# Tracing side-chain substitutions in a minibinder against a bacterial rhodanese domain

The target, from a bacterial rhodanese domain-containing protein: MEMDPAQALEFLQANPSATLLDVREVEENAYCALKGSLLIPLNSLSEALSYVDEKKAVVVYCHHGIRSLAAVRMLREKGFTKATSLRGGIDLWSTQIDASVPRY

The starting 80-residue minibinder: MRRERRARRLLRRIRRKKELTDAEVYDFLVEILEALEGGEFSRRDAKRLFLEVIRRSENYASRDEYIREVMRQLLRMLYV

Modelled complex:
């Protein structure tokens, strides 16, 4: 259900059409976000599933990887059987993949 | 009860304008931060106020160093 940052980078590079789903709050996304990500706050996700393409792989992230695990569980129950969570969230991504992403 | 009234008054001030200038964004964010640090707002109220300021800002990924720093401080207090 999870990929570490190196695995996620490799996956996203091999699957450029994959959906990168940010489940953080609006103000967190306004401060920093992974390029190309779609923002749907976790508490709105069940009502906004139509915005997530069922035909594409989905990589879900949040700040530290906890909210995104909950999101992946819900997504899989709704038919996104290969949805995955970014381990450690955008915070770990900043430290391991892209230092230009600000931390908070 | 005083905390709720303060938060409501600030919310009304923020909502008075459709769009905020960078100076206004900075001033409101500082006010929220100082009140949160002083124990004058609940985390829930501070999150609501923060969101309302951001919604009225046209530069979500602010390049203004002073605004970014206040946002960072608020985020650290609100989203541990």
């Amino acid at each position: 259900m999870e990929m570490d940052p190196a695995q996620a980078l490799e996956f996203l590079q091999a699957n450029p059409s994959a959906t990168l789903l940010d489940v953080r709050e609006v103000e967190e996304n306004a401060y920093c976000a992974l390029k190309g990500s779609l923002l749907i706050p976790l508490n709105s996700l069940s009502e906004a599933l139509s915005y997530v393409d069922e035909k594409k792989a989905v990589v879900v992230y949040c700040h530290h990887g906890i909210r995104s695990l909950a999101a992946v569980r819900m997504l899989r129950e709704k038919g996104f059987t290969k949805a995955t969570s970014l381990r450690g969230g955008i915070d770990l991504w900043s430290t391991q993949i892209d230092a230009s992403v600000p931390r908070y | 009860m005083r905390r709720e009234r303060r938060a409501r008054r600030l919310l009304r001030r923020i909502r008075r304008k459709k769009e905020l200038t960078d100076a206004e964004v900075y001033d409101f964010l500082v006010e929220i931060l100082e009140a949160l640090e002083g124990g004058e707002f609940s985390r829930r109220d501070a999150k609501r106020l923060f969101l309302e300021v951001i919604r009225r800002s046209e530069n979500y990924a602010s390049r203004d160093e002073y605004i970014r720093e206040v946002m960072r401080q608020l985020l650290r207090m609100l989203y541990v």

The site centres on target residues Glu25 to Tyr31, where acidic Glu25, Glu27 and Glu28 lie among Val26, Ala30 and Tyr31, with Tyr104 nearby. The binder covers it with Phe50 and Leu51 from helix 3, Tyr60 from a loop, and Met71, Arg72, Leu75, Arg76 and Tyr79 from helix 4.

The structures here are computed, so every effect on binding is a prediction rather than a measurement. Each step makes substitutions in the template, meaning the best binder so far.

## Step 1: Leu51Arg/Arg68Lys/Leu75Tyr

Leu51 rests on target Val26, Arg68 grazes target Tyr31 and Pro102, and Leu75 sits among target Glu27, Glu28, Tyr31 and Tyr104. Together the substitutions sharply reduce predicted affinity. No reliable bound arrangement emerges. A tyrosine may be too bulky for the space around position 75, but the three effects cannot be separated.

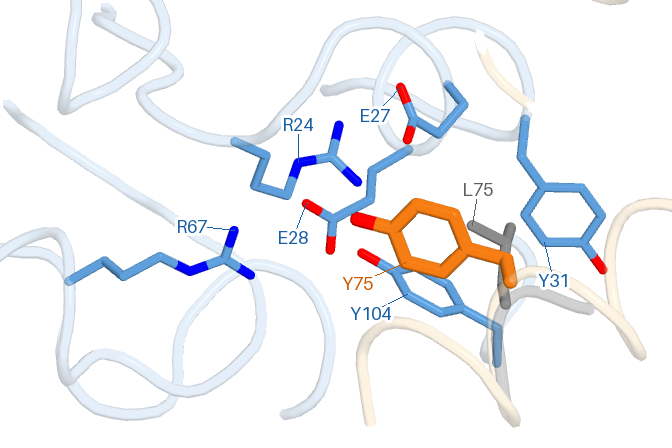
Leu75Tyr overlaid on the template's pose, with the old side chain gray, the new one orange, and target Arg24, Glu27, Glu28, Tyr31, Arg67 and Tyr104 blue. The close-ups each come from a single predicted structure, whose polar contacts are dashed; the text follows the consensus of the predictions, so the two can differ.

## Step 2: Glu24Asp/Phe50Met

The binder's Glu24, in helix 2, has no lasting target contact, while Phe50 lies against target Glu27. The variant's modelled grip is looser than before. Met50 still meets Glu27, now joined by binder Ile54, and Asp24 stays out of contact. Perhaps a flexible methionine covers the glutamate less well than a flat ring.

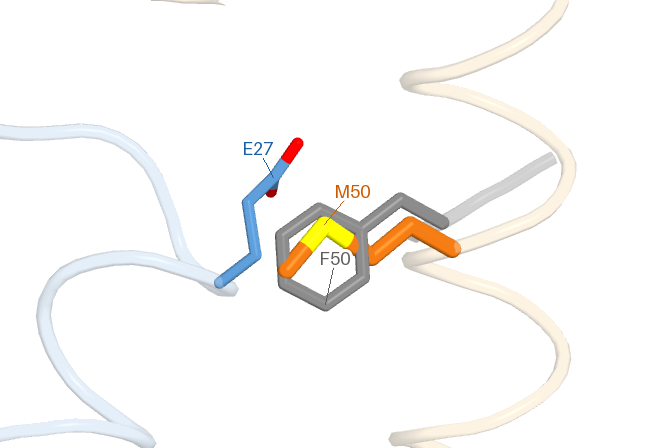
Phe50Met beside target Glu27.

## Step 3: Ala61Leu

Ala61, in the loop between helices 3 and 4, only brushes target Ala30. If the binder takes on leucine here, its engagement will likely be about the same, so the template stands. Leu61 does settle against Ala30, but this extra contact seems to add little.

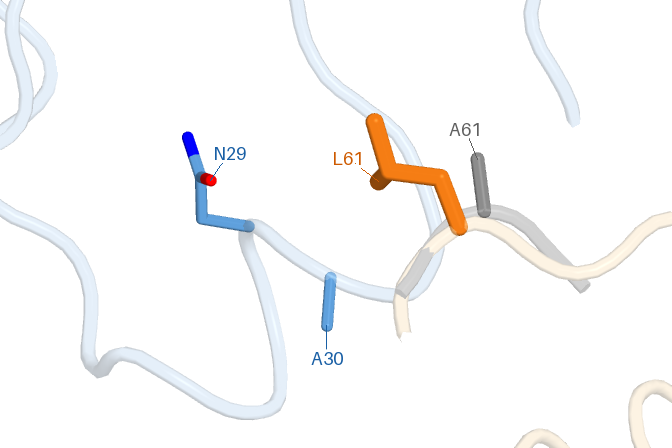
Ala61Leu with target Asn29 and Ala30.

## Step 4: Phe50Ala/Val80Leu

Phe50 covers target Glu27, and the terminal Val80 skims target His63 and His64. The pair is worth a look, because it severely impairs predicted binding. The variant cannot be placed with confidence. Stripping away the ring is the likelier cause, though Leu80 may contribute.

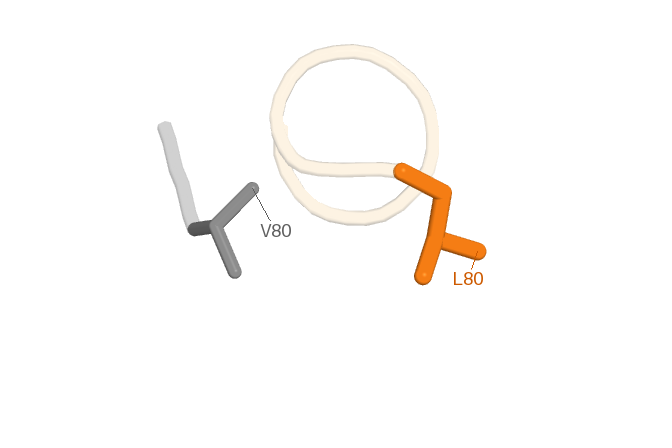
Val80Leu overlaid on the template's pose, with no target residue close enough to draw.

## Step 5: Arg68Gln/Val80Asn

Both residues make marginal contacts, Arg68 in helix 4 with target Tyr31 and Pro102, and Val80 with target His63 and His64. If I had to sum up the prediction in a word, it would be better, and this becomes the template.

Gln68 lies against target Tyr31, and Asn80 hydrogen-bonds to the backbone of target Tyr104, which a valine side chain cannot do. Either amide could explain the gain. Elsewhere, binder Ile54 picks up target Ala30, and binder Arg72 lets go of Tyr104.

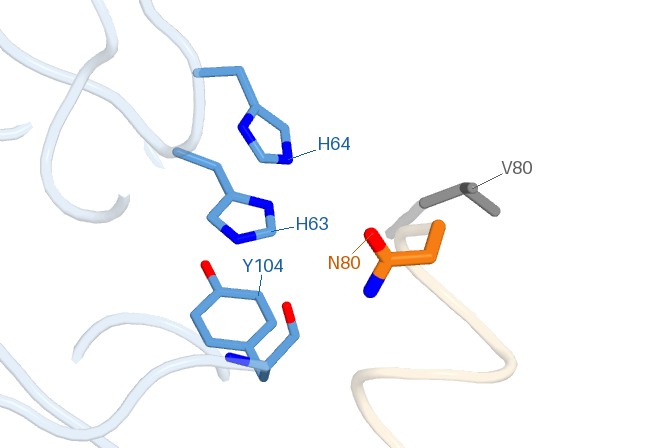
Val80Asn with target His63, His64 and Tyr104.

## Step 6: Arg72Trp/Arg76Tyr

These helix 4 arginines lean on target Tyr31 and Tyr104, respectively. Compared with the template, the variant shows a large loss of predicted affinity. It has no convincing docked position, possibly because two rigid rings cannot adapt to the tyrosines as flexible arginines do.

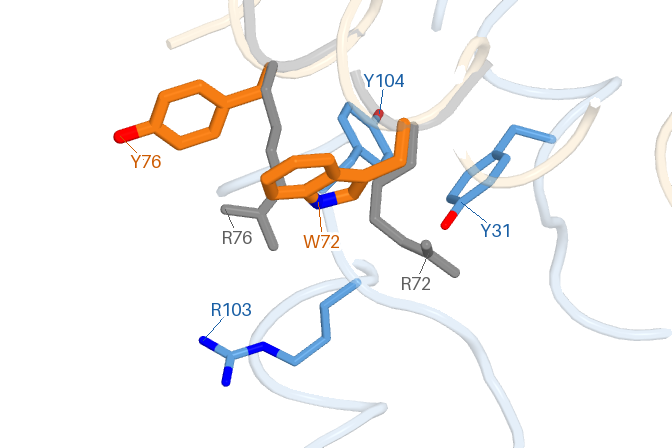
Arg72Trp/Arg76Tyr with target Tyr31, Arg103 and Tyr104.

## Step 7: Leu51Lys

Leu51 makes a hydrophobic contact from helix 3 to target Val26. The substitution enhances predicted affinity and is carried forward. Lys51 keeps that contact and adds salt bridges to target Glu25 and Glu27. Lysine probably suits this spot because its hydrocarbon stem stands in for leucine while its charged tip reaches the carboxylates.

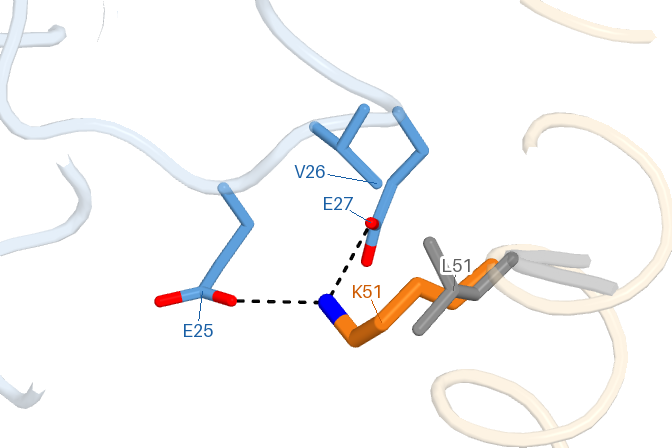
Leu51Lys with target Glu25, Val26 and Glu27.

## Step 8: Phe50Gln/Lys51Asp

Phe50 rests on target Glu27, while Lys51 bridges target Glu25 and Glu27 and touches Val26. The variant's computed grip is far looser than before.

Both new residues contact Glu27, and Asp51 gains a backbone hydrogen bond with it, but the salt bridges vanish and two negative charges now sit close together. Binder Met71, Tyr79 and Asn80 also lose contacts. Repulsion plausibly unsettles the interface, with the missing ring as a second suspect.

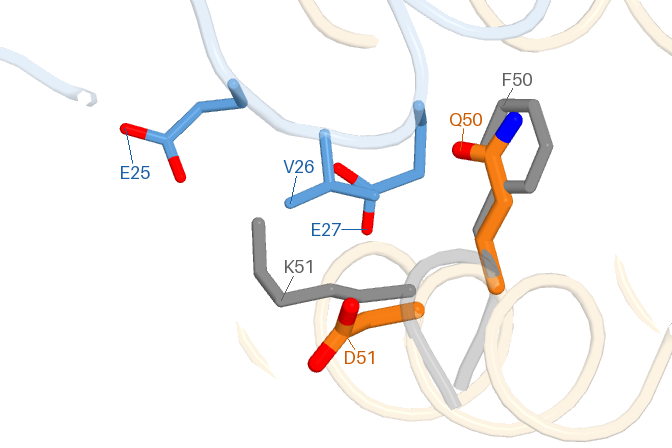
Phe50Gln/Lys51Asp with target Glu25, Val26 and Glu27.

## Step 9: Phe50Asn/Asn80Ser

Phe50 contacts target Glu27, and Asn80 bonds to the backbone of target Tyr104. If the binder takes on both substitutions, its engagement will likely be badly impaired. There is no dependable complex to inspect, but the smaller side chains may give up both the packing and the hydrogen bond.

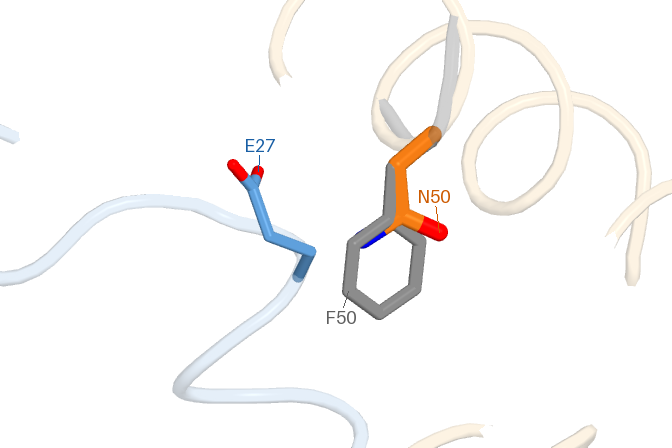
Phe50Asn overlaid on the template's pose, beside target Glu27.

## Step 10: Met71Arg/Asn80Asp

Met71 lies across target Ala30 and Tyr31, while Asn80 holds the target backbone at Tyr104. This pair deserves attention because it greatly weakens modelled binding. The binder's placement becomes uncertain. Arginine may bury a charge on a nonpolar patch, and aspartate lacks the amide's hydrogen-bond donor.

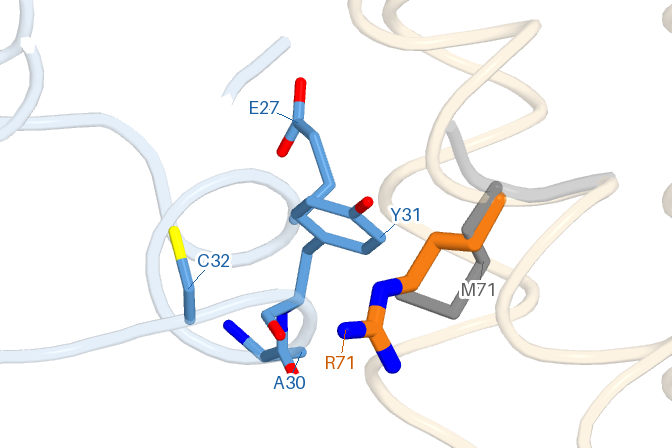
Met71Arg overlaid on the template's pose, with target Glu27, Ala30, Tyr31 and Cys32.

## Step 11: Glu37Arg/Arg76Phe

Glu37, in helix 2, makes no persistent target contact, and Arg76 leans on target Tyr104. In a word, the prediction is better, and both substitutions join the template. Arg37 also stays clear of the target and Phe76 only grazes Tyr104, so the contacts do not explain the gain.

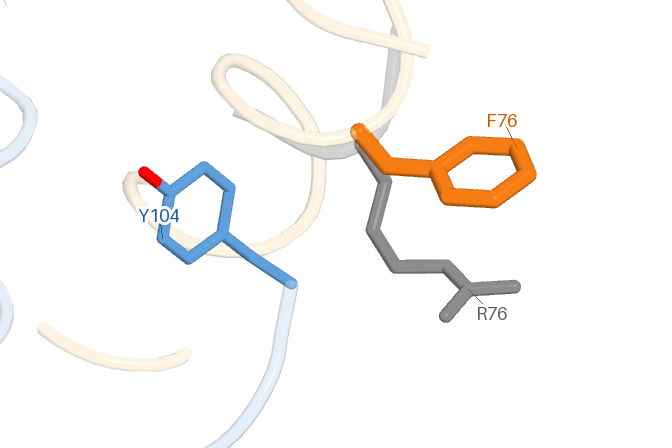
Arg76Phe beside target Tyr104.

## Step 12: Tyr60Met/Met71Phe/Tyr79Trp

Tyr60 touches target Ala30, and Met71 spans target Ala30 and Tyr31. Tyr79 nestles among target Glu25, Glu27, Glu28 and Tyr104, hydrogen-bonding to Glu27. Relative to the template, this binder shows a steep loss of computed affinity.

Met60 loses contact, Phe71 keeps both partners, and Trp79 bonds to Glu25 instead while leaving Tyr104. Binder Lys51 shifts its packing from target Val26 to Glu27, and binder Asn80 loses its bond to Tyr104. The larger rings may be nudging the interface out of register.

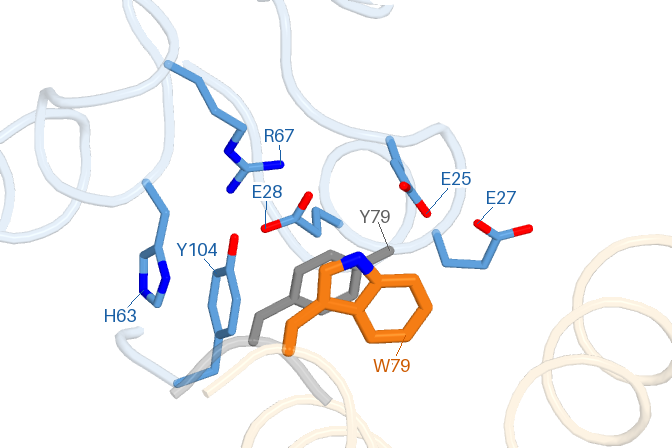
Tyr79Trp with target Glu25, Glu27, Glu28, His63, Arg67 and Tyr104.

## Step 13: Phe50Leu/Tyr79His

Phe50 and Tyr79 converge on target Glu27 from helices 3 and 4. The substitutions greatly reduce expected affinity. The binder adopts a different pose in which neither new residue keeps a steady contact, suggesting that one or both original rings help set its orientation.

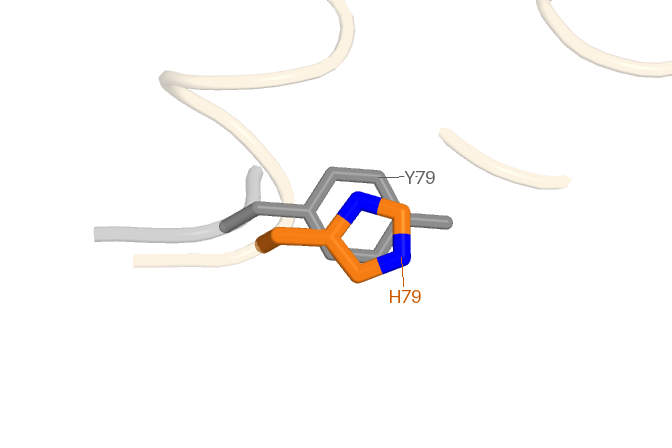
Tyr79His with the template laid onto the new pose and no target residue close enough to draw.

## Step 14: Lys51Val/Tyr79Lys/Asn80Asp

Lys51 pairs with target Glu25 and Glu27, Tyr79 bonds to that same Glu27, and Asn80 bonds to target His64 and the Tyr104 backbone. The variant's predicted grip is much looser, and no trustworthy pose results. All these polar links are at risk together, and a lysine at 79 apparently cannot compensate.

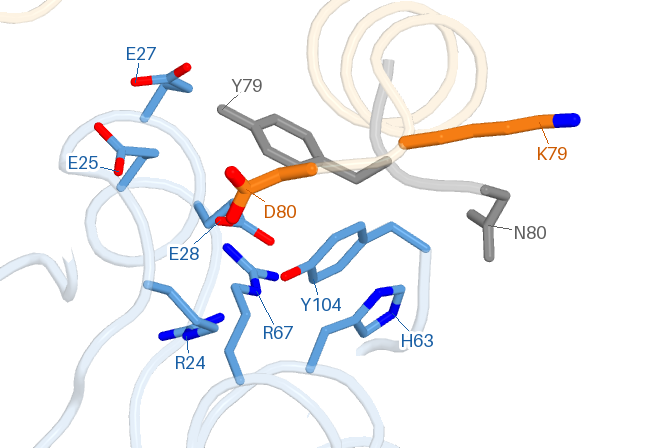
Tyr79Lys/Asn80Asp overlaid on the template's pose, with target Arg24, Glu25, Glu27, Glu28, His63, Arg67 and Tyr104.

## Step 15: Ala61Gly

In the current template, loop residue Ala61 has no stable target contact. With glycine here, engagement will likely be preserved, and the template is unchanged. Gly61 makes no steady contact either. Since leucine is also neutral, this side chain seems to matter little.

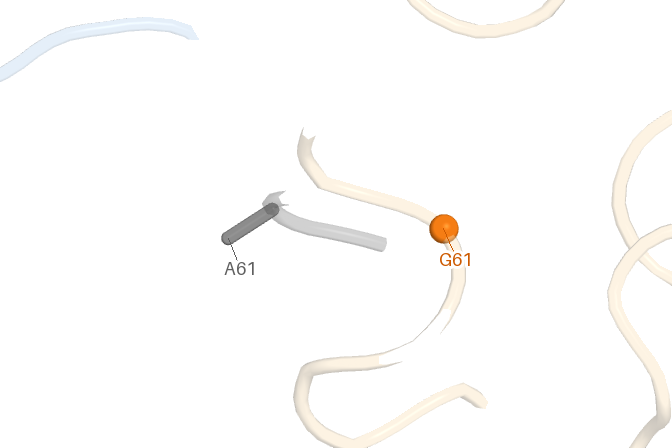
Ala61Gly with the template laid onto the new pose and no target residue near enough to show.

## Step 16: Ile54Glu

Ile54, in helix 3, sits against target Glu27. The substitution is worth examining because it alone severely impairs predicted binding. The variant finds no well-defined position on the target. Most likely it trades useful nonpolar packing for repulsion between two carboxylates.

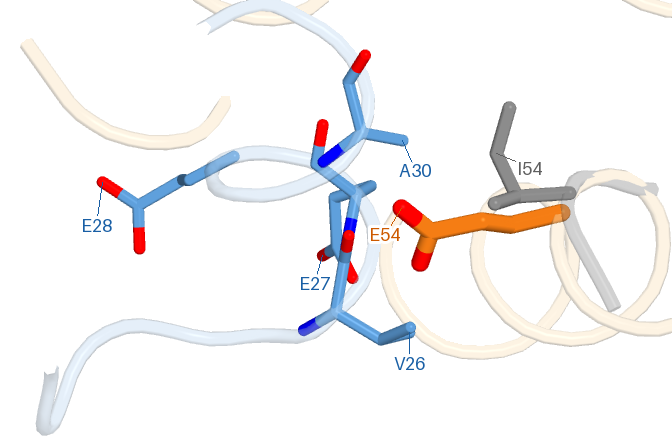
Ile54Glu overlaid on the template's pose, with target Val26, Glu27, Glu28 and Ala30.

## Step 17: Arg72Tyr/Tyr79Ala

Arg72 lies on target Tyr31, and Tyr79 fills the space by target Glu25, Glu27, Glu28 and Tyr104. Summed up briefly, the prediction is far worse, with no credible bound pose. Alanine removes both the ring and the hydroxyl at 79, a plausible cause, although an aromatic at 72 also accompanies the loss in step 6.

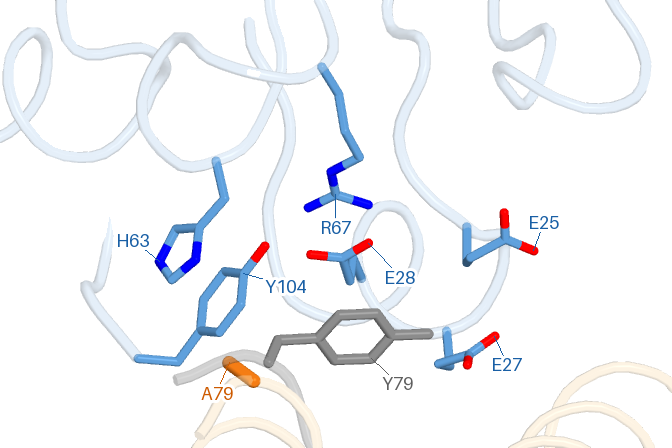
Tyr79Ala overlaid on the template's pose, with target Glu25, Glu27, Glu28, His63, Arg67 and Tyr104.

## Step 18: Lys47Arg/Arg63Phe/Tyr66Ser

Lys47, in helix 3, just reaches target Glu27. The binder's loop residue Arg63 and helix 4 residue Tyr66 have no consistent target contact. Compared with the template, the variant shows a gain in predicted affinity, and all three substitutions are kept. Arg47 still only brushes Glu27 and the other two remain out of contact, so the interface offers no clear explanation.

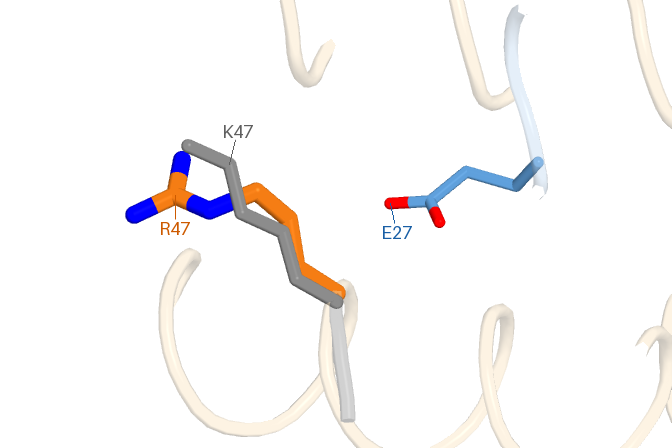
Lys47Arg beside target Glu27.

## Step 19: Phe50Leu/Arg55Lys

On helix 3, Phe50 covers target Glu27 and Arg55 skims target Val26. The substitutions reduce predicted affinity and are not kept. Leu50 still meets Glu27, but Lys55 has no steady contact. Binder Phe76 settles onto target Tyr104, while binder Met71 loses target Ala30. Leucine, like methionine, may be an imperfect replacement for the ring.

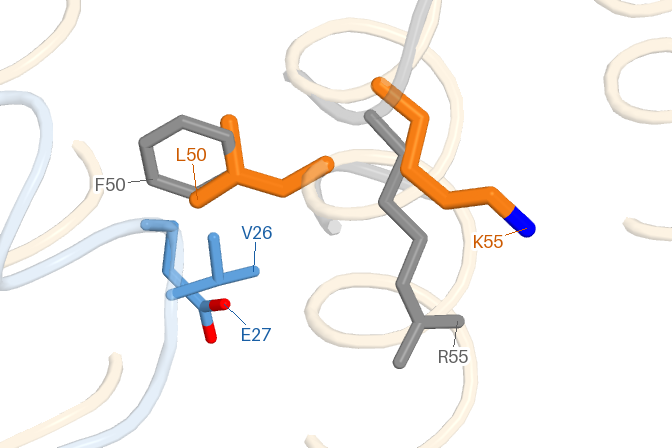
Phe50Leu/Arg55Lys with target Val26 and Glu27.

## The final template and what the target wants

The best design comes from step 18 and is predicted to bind far better than the start. It carries Glu37Arg/Lys47Arg/Leu51Lys/Arg63Phe/Tyr66Ser/Arg68Gln/Arg76Phe/Val80Asn.

Its sequence: MRRERRARRLLRRIRRKKELTDAEVYDFLVEILEALRGGEFSRRDARRLFKEVIRRSENYASFDESIQEVMRQLLFMLYN

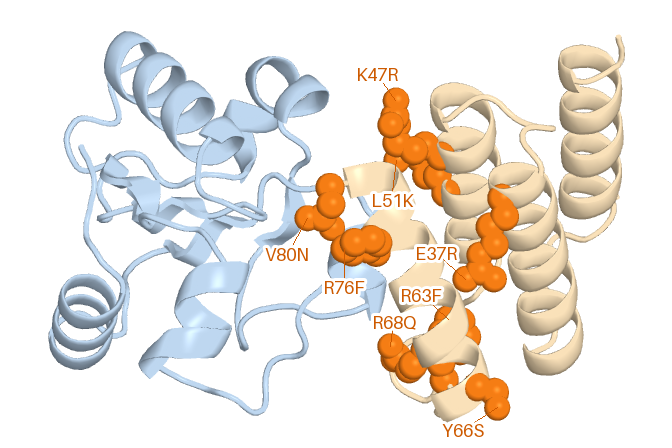
The final complex, with the target pale blue, the binder pale orange and side chains that differ from the start as orange spheres.

The predictions favor a binder that surrounds target Glu27 with both packing and complementary polar groups. On helix 3, that means lysine at 51 to bridge target Glu25 and Glu27, nonpolar isoleucine at 54, and phenylalanine at 50. On helix 4, tyrosine at 79 supplies a ring and a hydrogen bond. Single substitutions support the choices at 51 and 54. Every variant replacing Phe50 or Tyr79 fares worse, but each also carries other changes.

Around target Ala30, Tyr31 and Tyr104, the favored designs keep the hydrophobic surfaces of binder Tyr60, Met71 and Leu75, flanked by flexible Gln68 and Arg72, with Asn80 bonding to the target backbone. Binder position 61 appears tolerant.

Above all, the predictions argue against acidic residues at binder positions 51 and 54, facing the target's glutamates. More tentatively, they disfavor smaller side chains at 50 and 79, charge at 71 or 80, and new or larger rings at 71, 72, 75 and 79.